A phenylalanine in one of the target's loops offers its ring to a binder, beside a helix that mixes greasy and charged side chains. The target is annotated as an ATP-dependent RNA helicase PRP5/DDX46/KHDC4 KH domain-containing protein from Pentapetalae, and the binder is a nanobody. All structures and binding effects here come from modelling, so none is a laboratory result.

Target sequence: MNGGYGVEELEINDFPQNARWRLTRKETLAPISEWTGAAISTRGQYFAPGRIPGPGERKLYLFIEGPNEQSAKKAKSELKRVLEDIMKQTLQSASHPGKNNFIETRLPSENGHEVA

Starting nanobody: QVQLQESGGGLVQPGGSLRLSCAASGSIFIISYLGWYRQDPGKGRELVALIASNGFTIYAGSVKGRFTISRDNAKNTVYLEMSSLKPEDTAVYYCNAIRITTSDGLIHFWGQGTQVTVSS

Computed backbone of the complex, before any changes:
């Protein structure tokens, strides 16, 4: 542990591809790094649903390091806010107009079902 | 296959509180998100709150600060604590589970819905 550094992590593996892609783009990360003073890098590997990391492997995450704890925590907070906004856009749309997934479309009189 | 069983709906006065619960069963280890949507008659279902398996939460702007979602992964149960309820919160609340498929699709599973009514 380096004295004076802050370190934070944000796991992103289990979010949809569009969210993972947007959170790993330089256009997204650079303003946050500049504003907070923290360095943000992508680490780990993407594991698709149902895959389990092997020994020594980690699911995809953002590694956040700053010159102090406040810098790293501020960056993590901003990344979480951006992620939440992306997810609201993704899930709001998908639930309402997106019927191209195998979504059960029956009304509330039935329990949830997976439609093949 | 995922089944969702909701409870906790009802009638409450404005400013009141209510707690919704939803237990998920079946092929539950494949579920990425659990939470609630709500629906007014004649409209589509709108997001209320969702929680990811790693604890990340998502709230609609209209409920943020008033509603709290939580998840007990051991029980595969999600809870929605609703406070400072307003007449505008009146709706049928549907428990929702979301599976991300290997082709990056989203599969939604829905409960039967529970009515929440906020009126004096």
């Amino acid at each position: 542990m380096n004295g004076g550094y802050g370190v934070e992590e944000l796991e992103i593996n289990d979010f949809p591809q569009n969210a993972r892609w947007r959170l790993t783009r330089k256009e997204t990360l650079a303003p946050i790094s500049e504003w907070t003073g923290a360095a943000i890098s992508t680490r780990g590997q993407y594991f698709a649903p149902g895959r389990i990391p092997g020994p020594g492997e980690r699911k995809l995450y953002l590694f956040i390091e700053g010159p102090n704890e406040q810098s790293a925590k501020k960056a993590k907070s901003e990344l979480k806010r951006v992620l939440e906004d992306i997810m609201k856009q993704t899930l709001q749309s998908a639930s309402h107009p997106g019927k191209n997934n195998f979504i059960e479309t029956r009304l509330p009189s039935e329990n949830g079902h997976e439609v093949a | 296959q995922v089944q969702l069983q909701e409870s906790g709906g009802g009638l409450v006065q404005p400013g009141g509180s209510l707690r919704l619960s939803c237990a998920a069963s079946g092929s539950i280890f494949i579920i990425s998100y659990l939470g609630w949507y709500r629906q007014d008659p004649g409209k589509g279902r709108e997001l209320v709150a969702l929680i990811a398996s790693n604890g990340f939460t998502i709230y609609a702007g209209s409920v943020k600060g008033r509603f709290t979602i939580s998840r007990d992964n051991a029980k595969n149960t999600v809870y929605l604590e609703m406070s400072s309820l307003k007449p505008e919160d009146t709706a049928v609340y549907y428990c929702n589970a979301i599976r991300i498929t290997t082709s990056d699709g989203l599969i939604h599973f829905w409960g039967q819905g529970t009515q929440v009514t906020v009126s004096s």

Numbering runs sequentially along each chain, without an antibody scheme. At the start, binder Y33 in CDR1 and F56 in CDR2 lie against that phenylalanine, F15. Binder L50 and I58 in CDR2 meet the target helix, while CDR3 reaches target P16 and Q17. Each round applies swaps to the reference, the best design so far.

What do S53Q in CDR2 and F109L in CDR3 do?

Prediction: Binding is about unchanged. Glutamine, like serine, only grazes target D14. Leucine finds target N101 and F102, where phenylalanine had no steady partner, but the extra contact brings no clear benefit.

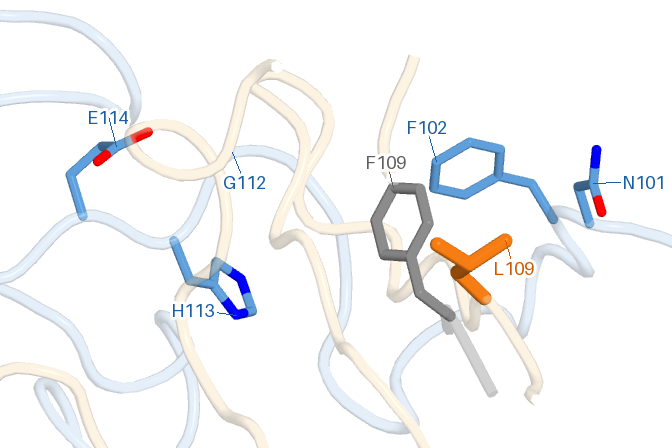
F109L near target N101 and F102, with the old side chain gray, the new one orange and target residues blue. In every panel, a dashed line is a polar contact in that particular model; the discussion ignores those that don't recur across predictions.

How does CDR3 take D104I and L106Y?

Prediction: Predicted affinity is lower. Isoleucine keeps aspartate's contact with target Q17. Tyrosine, where leucine made only glancing contacts, rests on target L91 and T105 and hydrogen-bonds to the T90 backbone. The binder shifts, and these added contacts do not explain the loss.

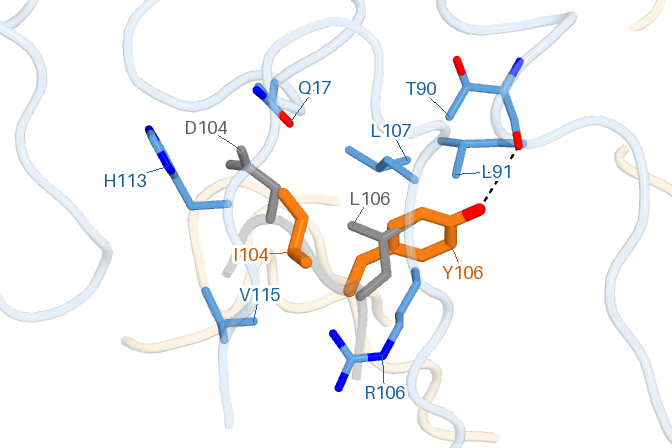
L106Y and D104I with target Q17, T90 and L91.

What about Y59T in CDR2 with I100D in CDR3?

Prediction: The pair comes out behind. Threonine keeps the backbone hydrogen bond to target E84 and adds one to K88. Aspartate still meets target P16, but a charge probably suits that nonpolar ring poorly. The binder also shifts, bringing its framework K64 near the similarly charged target K88.

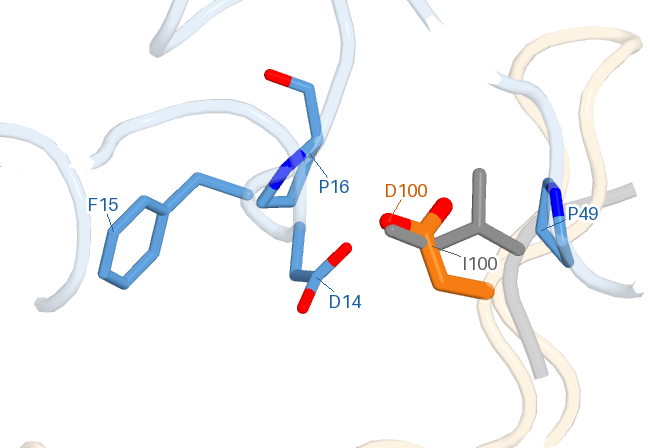
I100D beside target F15 and P16.

Does CDR3 benefit from I98M and R99N?

Prediction: The variant is predicted to bind worse. Isoleucine lay against target L91, and arginine had no steady partner. The new complex cannot be placed reliably, leaving the cause open.

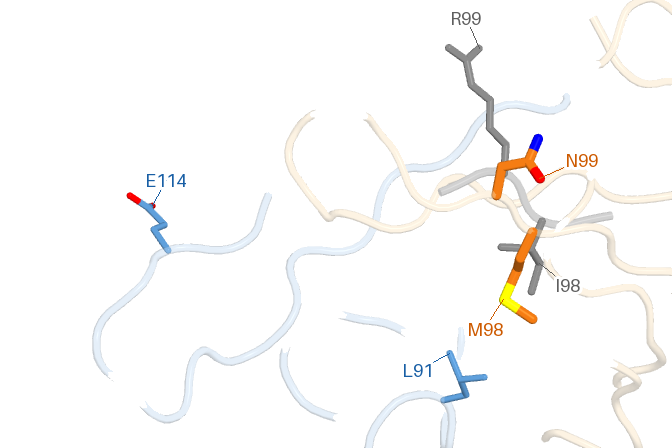
I98M and R99N with target L91 and E114.

What if S32L in CDR1 accompanies I98F?

Prediction: Predicted binding is weaker. Leucine reaches target D14, which serine did not, and phenylalanine still meets L91. However, the binder moves, and its L50 and framework Y37 both lose their hold on target L91. The larger ring may crowd that spot.

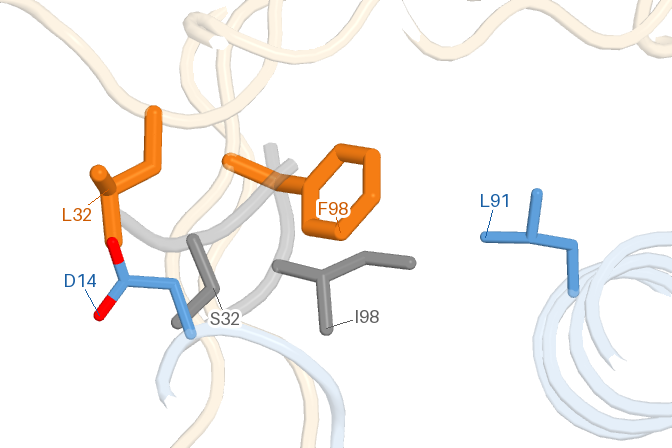
I98F and S32L with target L91 and D14.

How do Y33R and R99N fare together?

Prediction: They are predicted to diminish binding sharply. Tyrosine covered target F15 and M87 and hydrogen-bonded to the D14 backbone. No trustworthy pose emerges. A charge may suit that greasy patch badly, though R99N has now appeared in two losses and could share the blame.

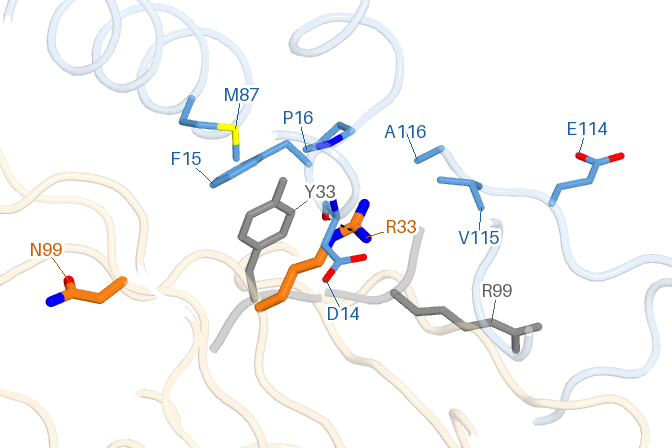
Y33R and R99N with target D14, F15 and M87.

And Y33N with R99L at the same positions?

Prediction: Affinity stays roughly level. Asparagine only brushes tyrosine's former partners, and position 99 still has none. As the binder shifts, its S32 and S53 engage target D14 and its A52 meets F15, perhaps compensating for the missing ring.

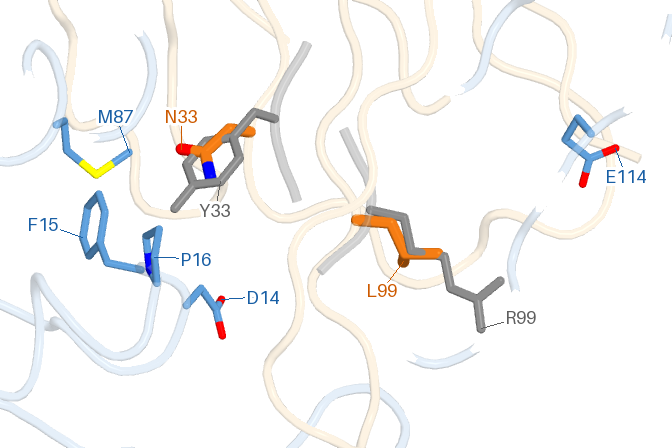
Y33N and R99L with target D14, F15 and M87.

What follows from I58Y in CDR2 and F109K in CDR3?

Prediction: Predicted affinity is much lower, and the binder's placement is uncertain. Isoleucine sat against target M87 and K88, whereas F109 had no regular contact. Excess bulk at 58 is a plausible cause, though untested alone.

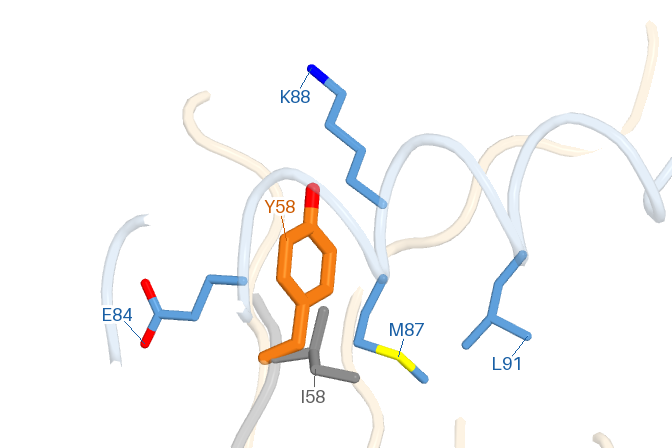
I58Y beside target E84, M87, K88 and L91.

What happens with Y33F and, in CDR3, T102P?

Prediction: The pair is predicted to boost binding, and the variant becomes the reference. Phenylalanine gives up the hydrogen bond to target D14 but stays on F15 and M87, which suit a nonpolar ring. Proline, like threonine, skims target P49. It may stiffen CDR3, where binder L106 gains contact with target L107. Either swap could be responsible.

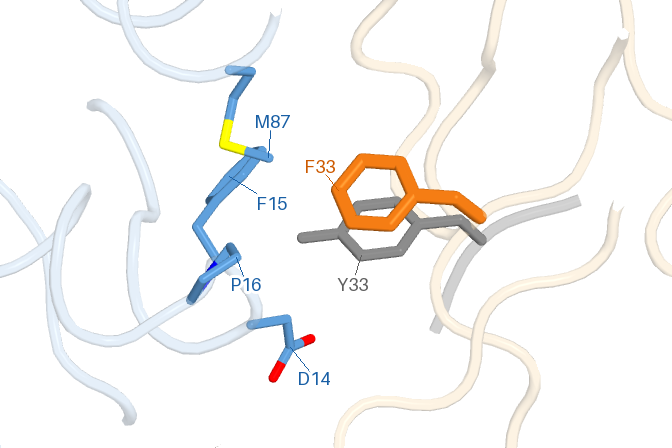
Y33F with target D14, F15, P16 and M87.

Do S53R and L106P change anything?

Prediction: There is little difference. Arginine grazes target D14 as serine did. Proline, which has no backbone NH, trades leucine's backbone bond with target T105 and contact with L107 for contact with L91. The pose moves, and the reference stands.

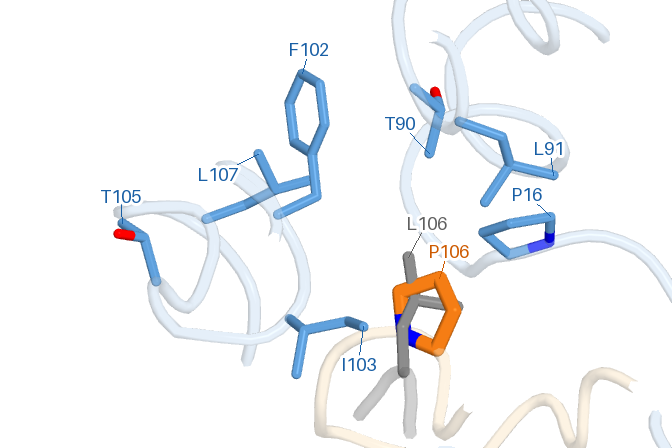
L106P with target L91, T105 and L107.

How do T101I and D104E play out in CDR3?

Prediction: Predicted binding is weaker. Aspartate hydrogen-bonded to the target's Q17 backbone and formed a salt bridge with R20. Glutamate does neither despite its equal charge, so length may matter. Isoleucine also loses threonine's faint contacts.

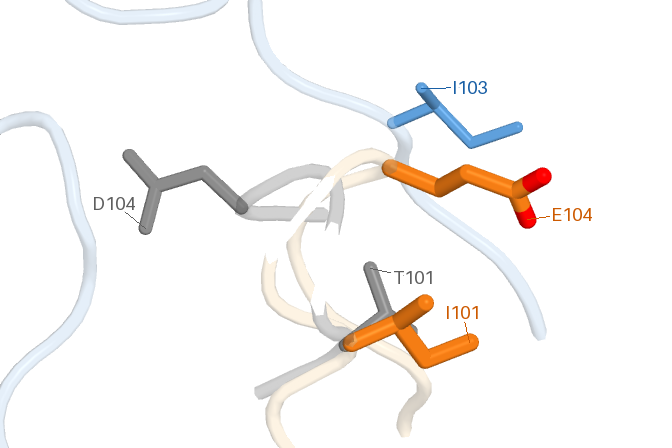
D104E and T101I near target I103, with the old binder laid onto the new pose.

What becomes of the design with I58N and L106M?

Prediction: It comes out far behind, with no dependable pose. Isoleucine fitted against target E84, M87 and K88, and leucine against L107. Small, polar asparagine may cover the helix poorly, although methionine's share is unknown.

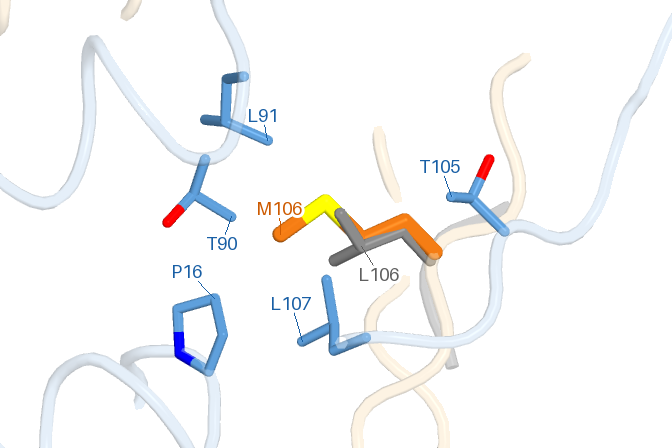
L106M near target T105 and L107, with the variant laid onto the earlier design's pose.

Does CDR2 gain from F56Y and I58E?

Prediction: The variant is predicted to bind far worse, and its position is unresolved. Phenylalanine nestled among target F15, K80, L83 and E84, with isoleucine alongside. Both swaps add polarity to this patch, and glutamate might repel target E84.

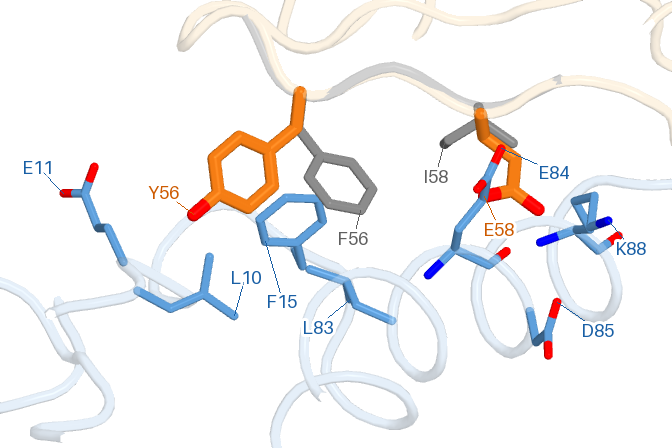
F56Y and I58E near target F15, L83, E84 and K88, with the variant laid onto the earlier design's pose.

What do S103T and G105E bring to CDR3?

Prediction: Predicted affinity is higher, and both swaps are carried forward. Serine and glycine lightly brushed target E104, and neither replacement has a steady partner. Binder L106 now lies on target P16, so the gain may come indirectly from a reshaped loop.

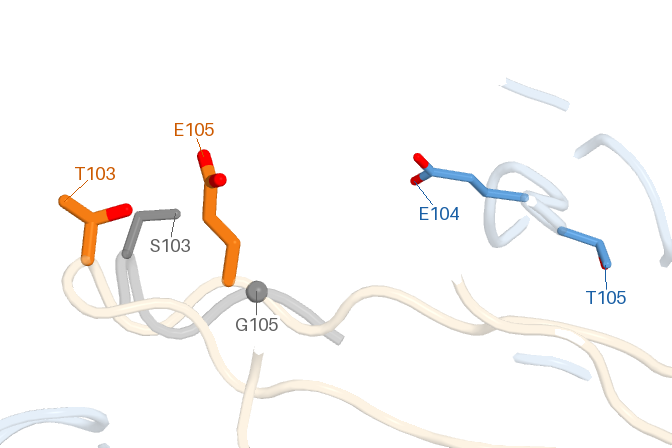
G105E and S103T near target E104 and T105.

Where do S32D and L106N lead?

Prediction: Predicted binding is much weaker. Aspartate loses serine's light touch on target D14, possibly through charge repulsion. Asparagine meets target A94 instead of P16. In the shifted pose, binder I100 leaves target F15, and binder D104 loses its salt bridge to R20.

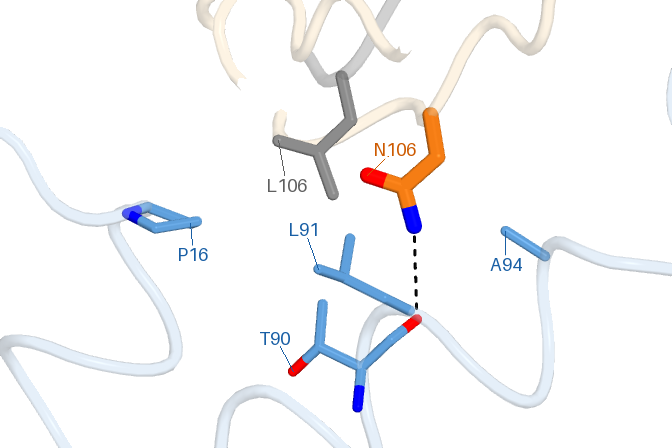
L106N with target P16, L91 and A94.

How does CDR2 respond to S53R with N54A?

Prediction: The variant comes out ahead and becomes the reference. Alanine settles against target E11, which asparagine only skimmed, and arginine grazes D14 and K59. The binder shifts: its D104 bonds to the target's N18 backbone but loses R20, and its I98 leaves L91. Since S53R was in an earlier neutral pair, alanine may matter more, though neither swap is isolated.

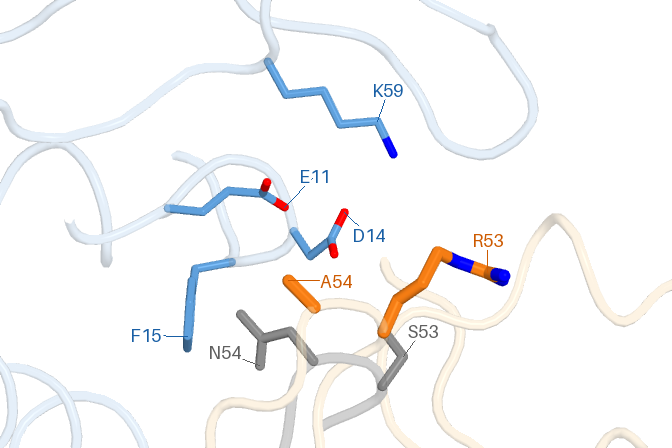
N54A and S53R with target E11, D14, F15 and K59.

What is the effect of R53Y and F56Y?

Prediction: They are predicted to diminish binding greatly. Tyrosine 53 loses arginine's faint contacts. Tyrosine 56 hydrogen-bonds to target E84 but no longer meets L10. As the binder moves, its Y59 loses the backbone bond to E84 and its I58 leaves K88. The hydroxyl may disturb CDR2's fit on the helix.

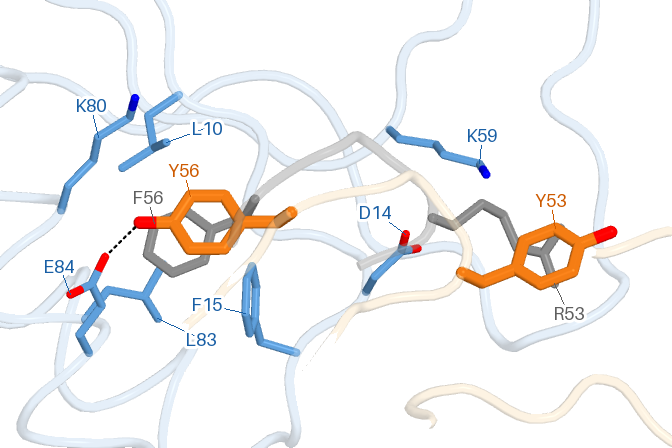
F56Y and R53Y with target L10, F15, L83 and E84.

What about L50W in CDR2 with L106I?

Prediction: Predicted affinity is far lower. Tryptophan still meets target L91, while isoleucine keeps A94 but exchanges P16 for L91. The pose shifts and binder Y59 loses its bond to target E84, suggesting that the large ring may push CDR2 out of place.

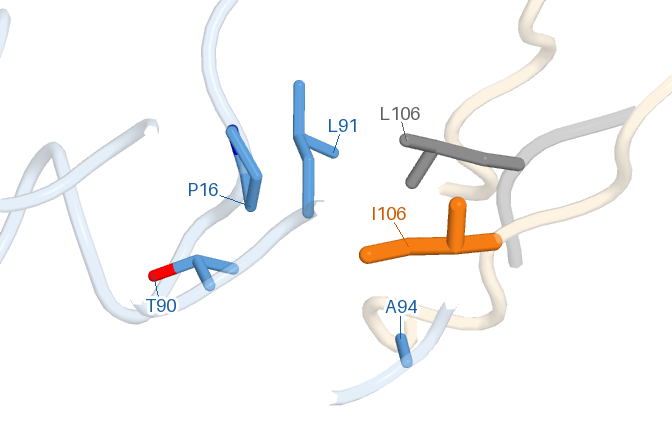
L106I with target P16, L91 and A94.

The best design overall carries Y33F, S53R, N54A, T102P, S103T and G105E. It is predicted to bind far better than the start, with a confidently modelled interface.

Final nanobody: QVQLQESGGGLVQPGGSLRLSCAASGSIFIISFLGWYRQDPGKGRELVALIARAGFTIYAGSVKGRFTISRDNAKNTVYLEMSSLKPEDTAVYYCNAIRITPTDELIHFWGQGTQVTVSS

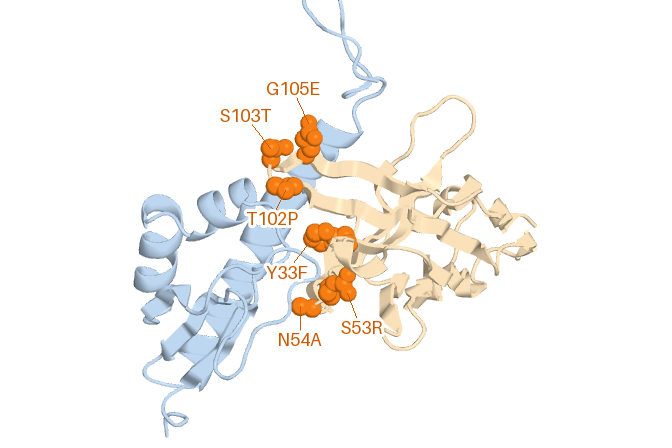
The whole final complex, with the target pale blue, the binder pale orange and side chains that differ from the start as orange spheres.

What does this target want? Because swaps came in pairs, each lesson is an inference, but the predictions favor well-fitted nonpolar side chains over target F15, P16 and the helix face of L83, M87 and L91. Binder F33 and F56 supply the rings, L50 and I58 cover the helix, and I100 and L106 rest on P16. Position 33 is somewhat flexible, since a design with asparagine held level.

Around that core, the predictions favor a small residue at binder 54 against target E11, and a short aspartate at 104 bonding to the backbone of target Q17 and N18. Target E84 takes a salt bridge from binder K64 and a hydrogen bond from the backbone of Y59. In CDR3, P102, T103 and E105 are worth keeping, perhaps for loop shape.

The predictions argue against tyrosine at binder 56, bulky or polar replacements at 58, larger rings at 50 or 98, and charges at 33 or 100. An added hydrogen bond is not enough by itself: several designs gain one and still come out behind in the prediction.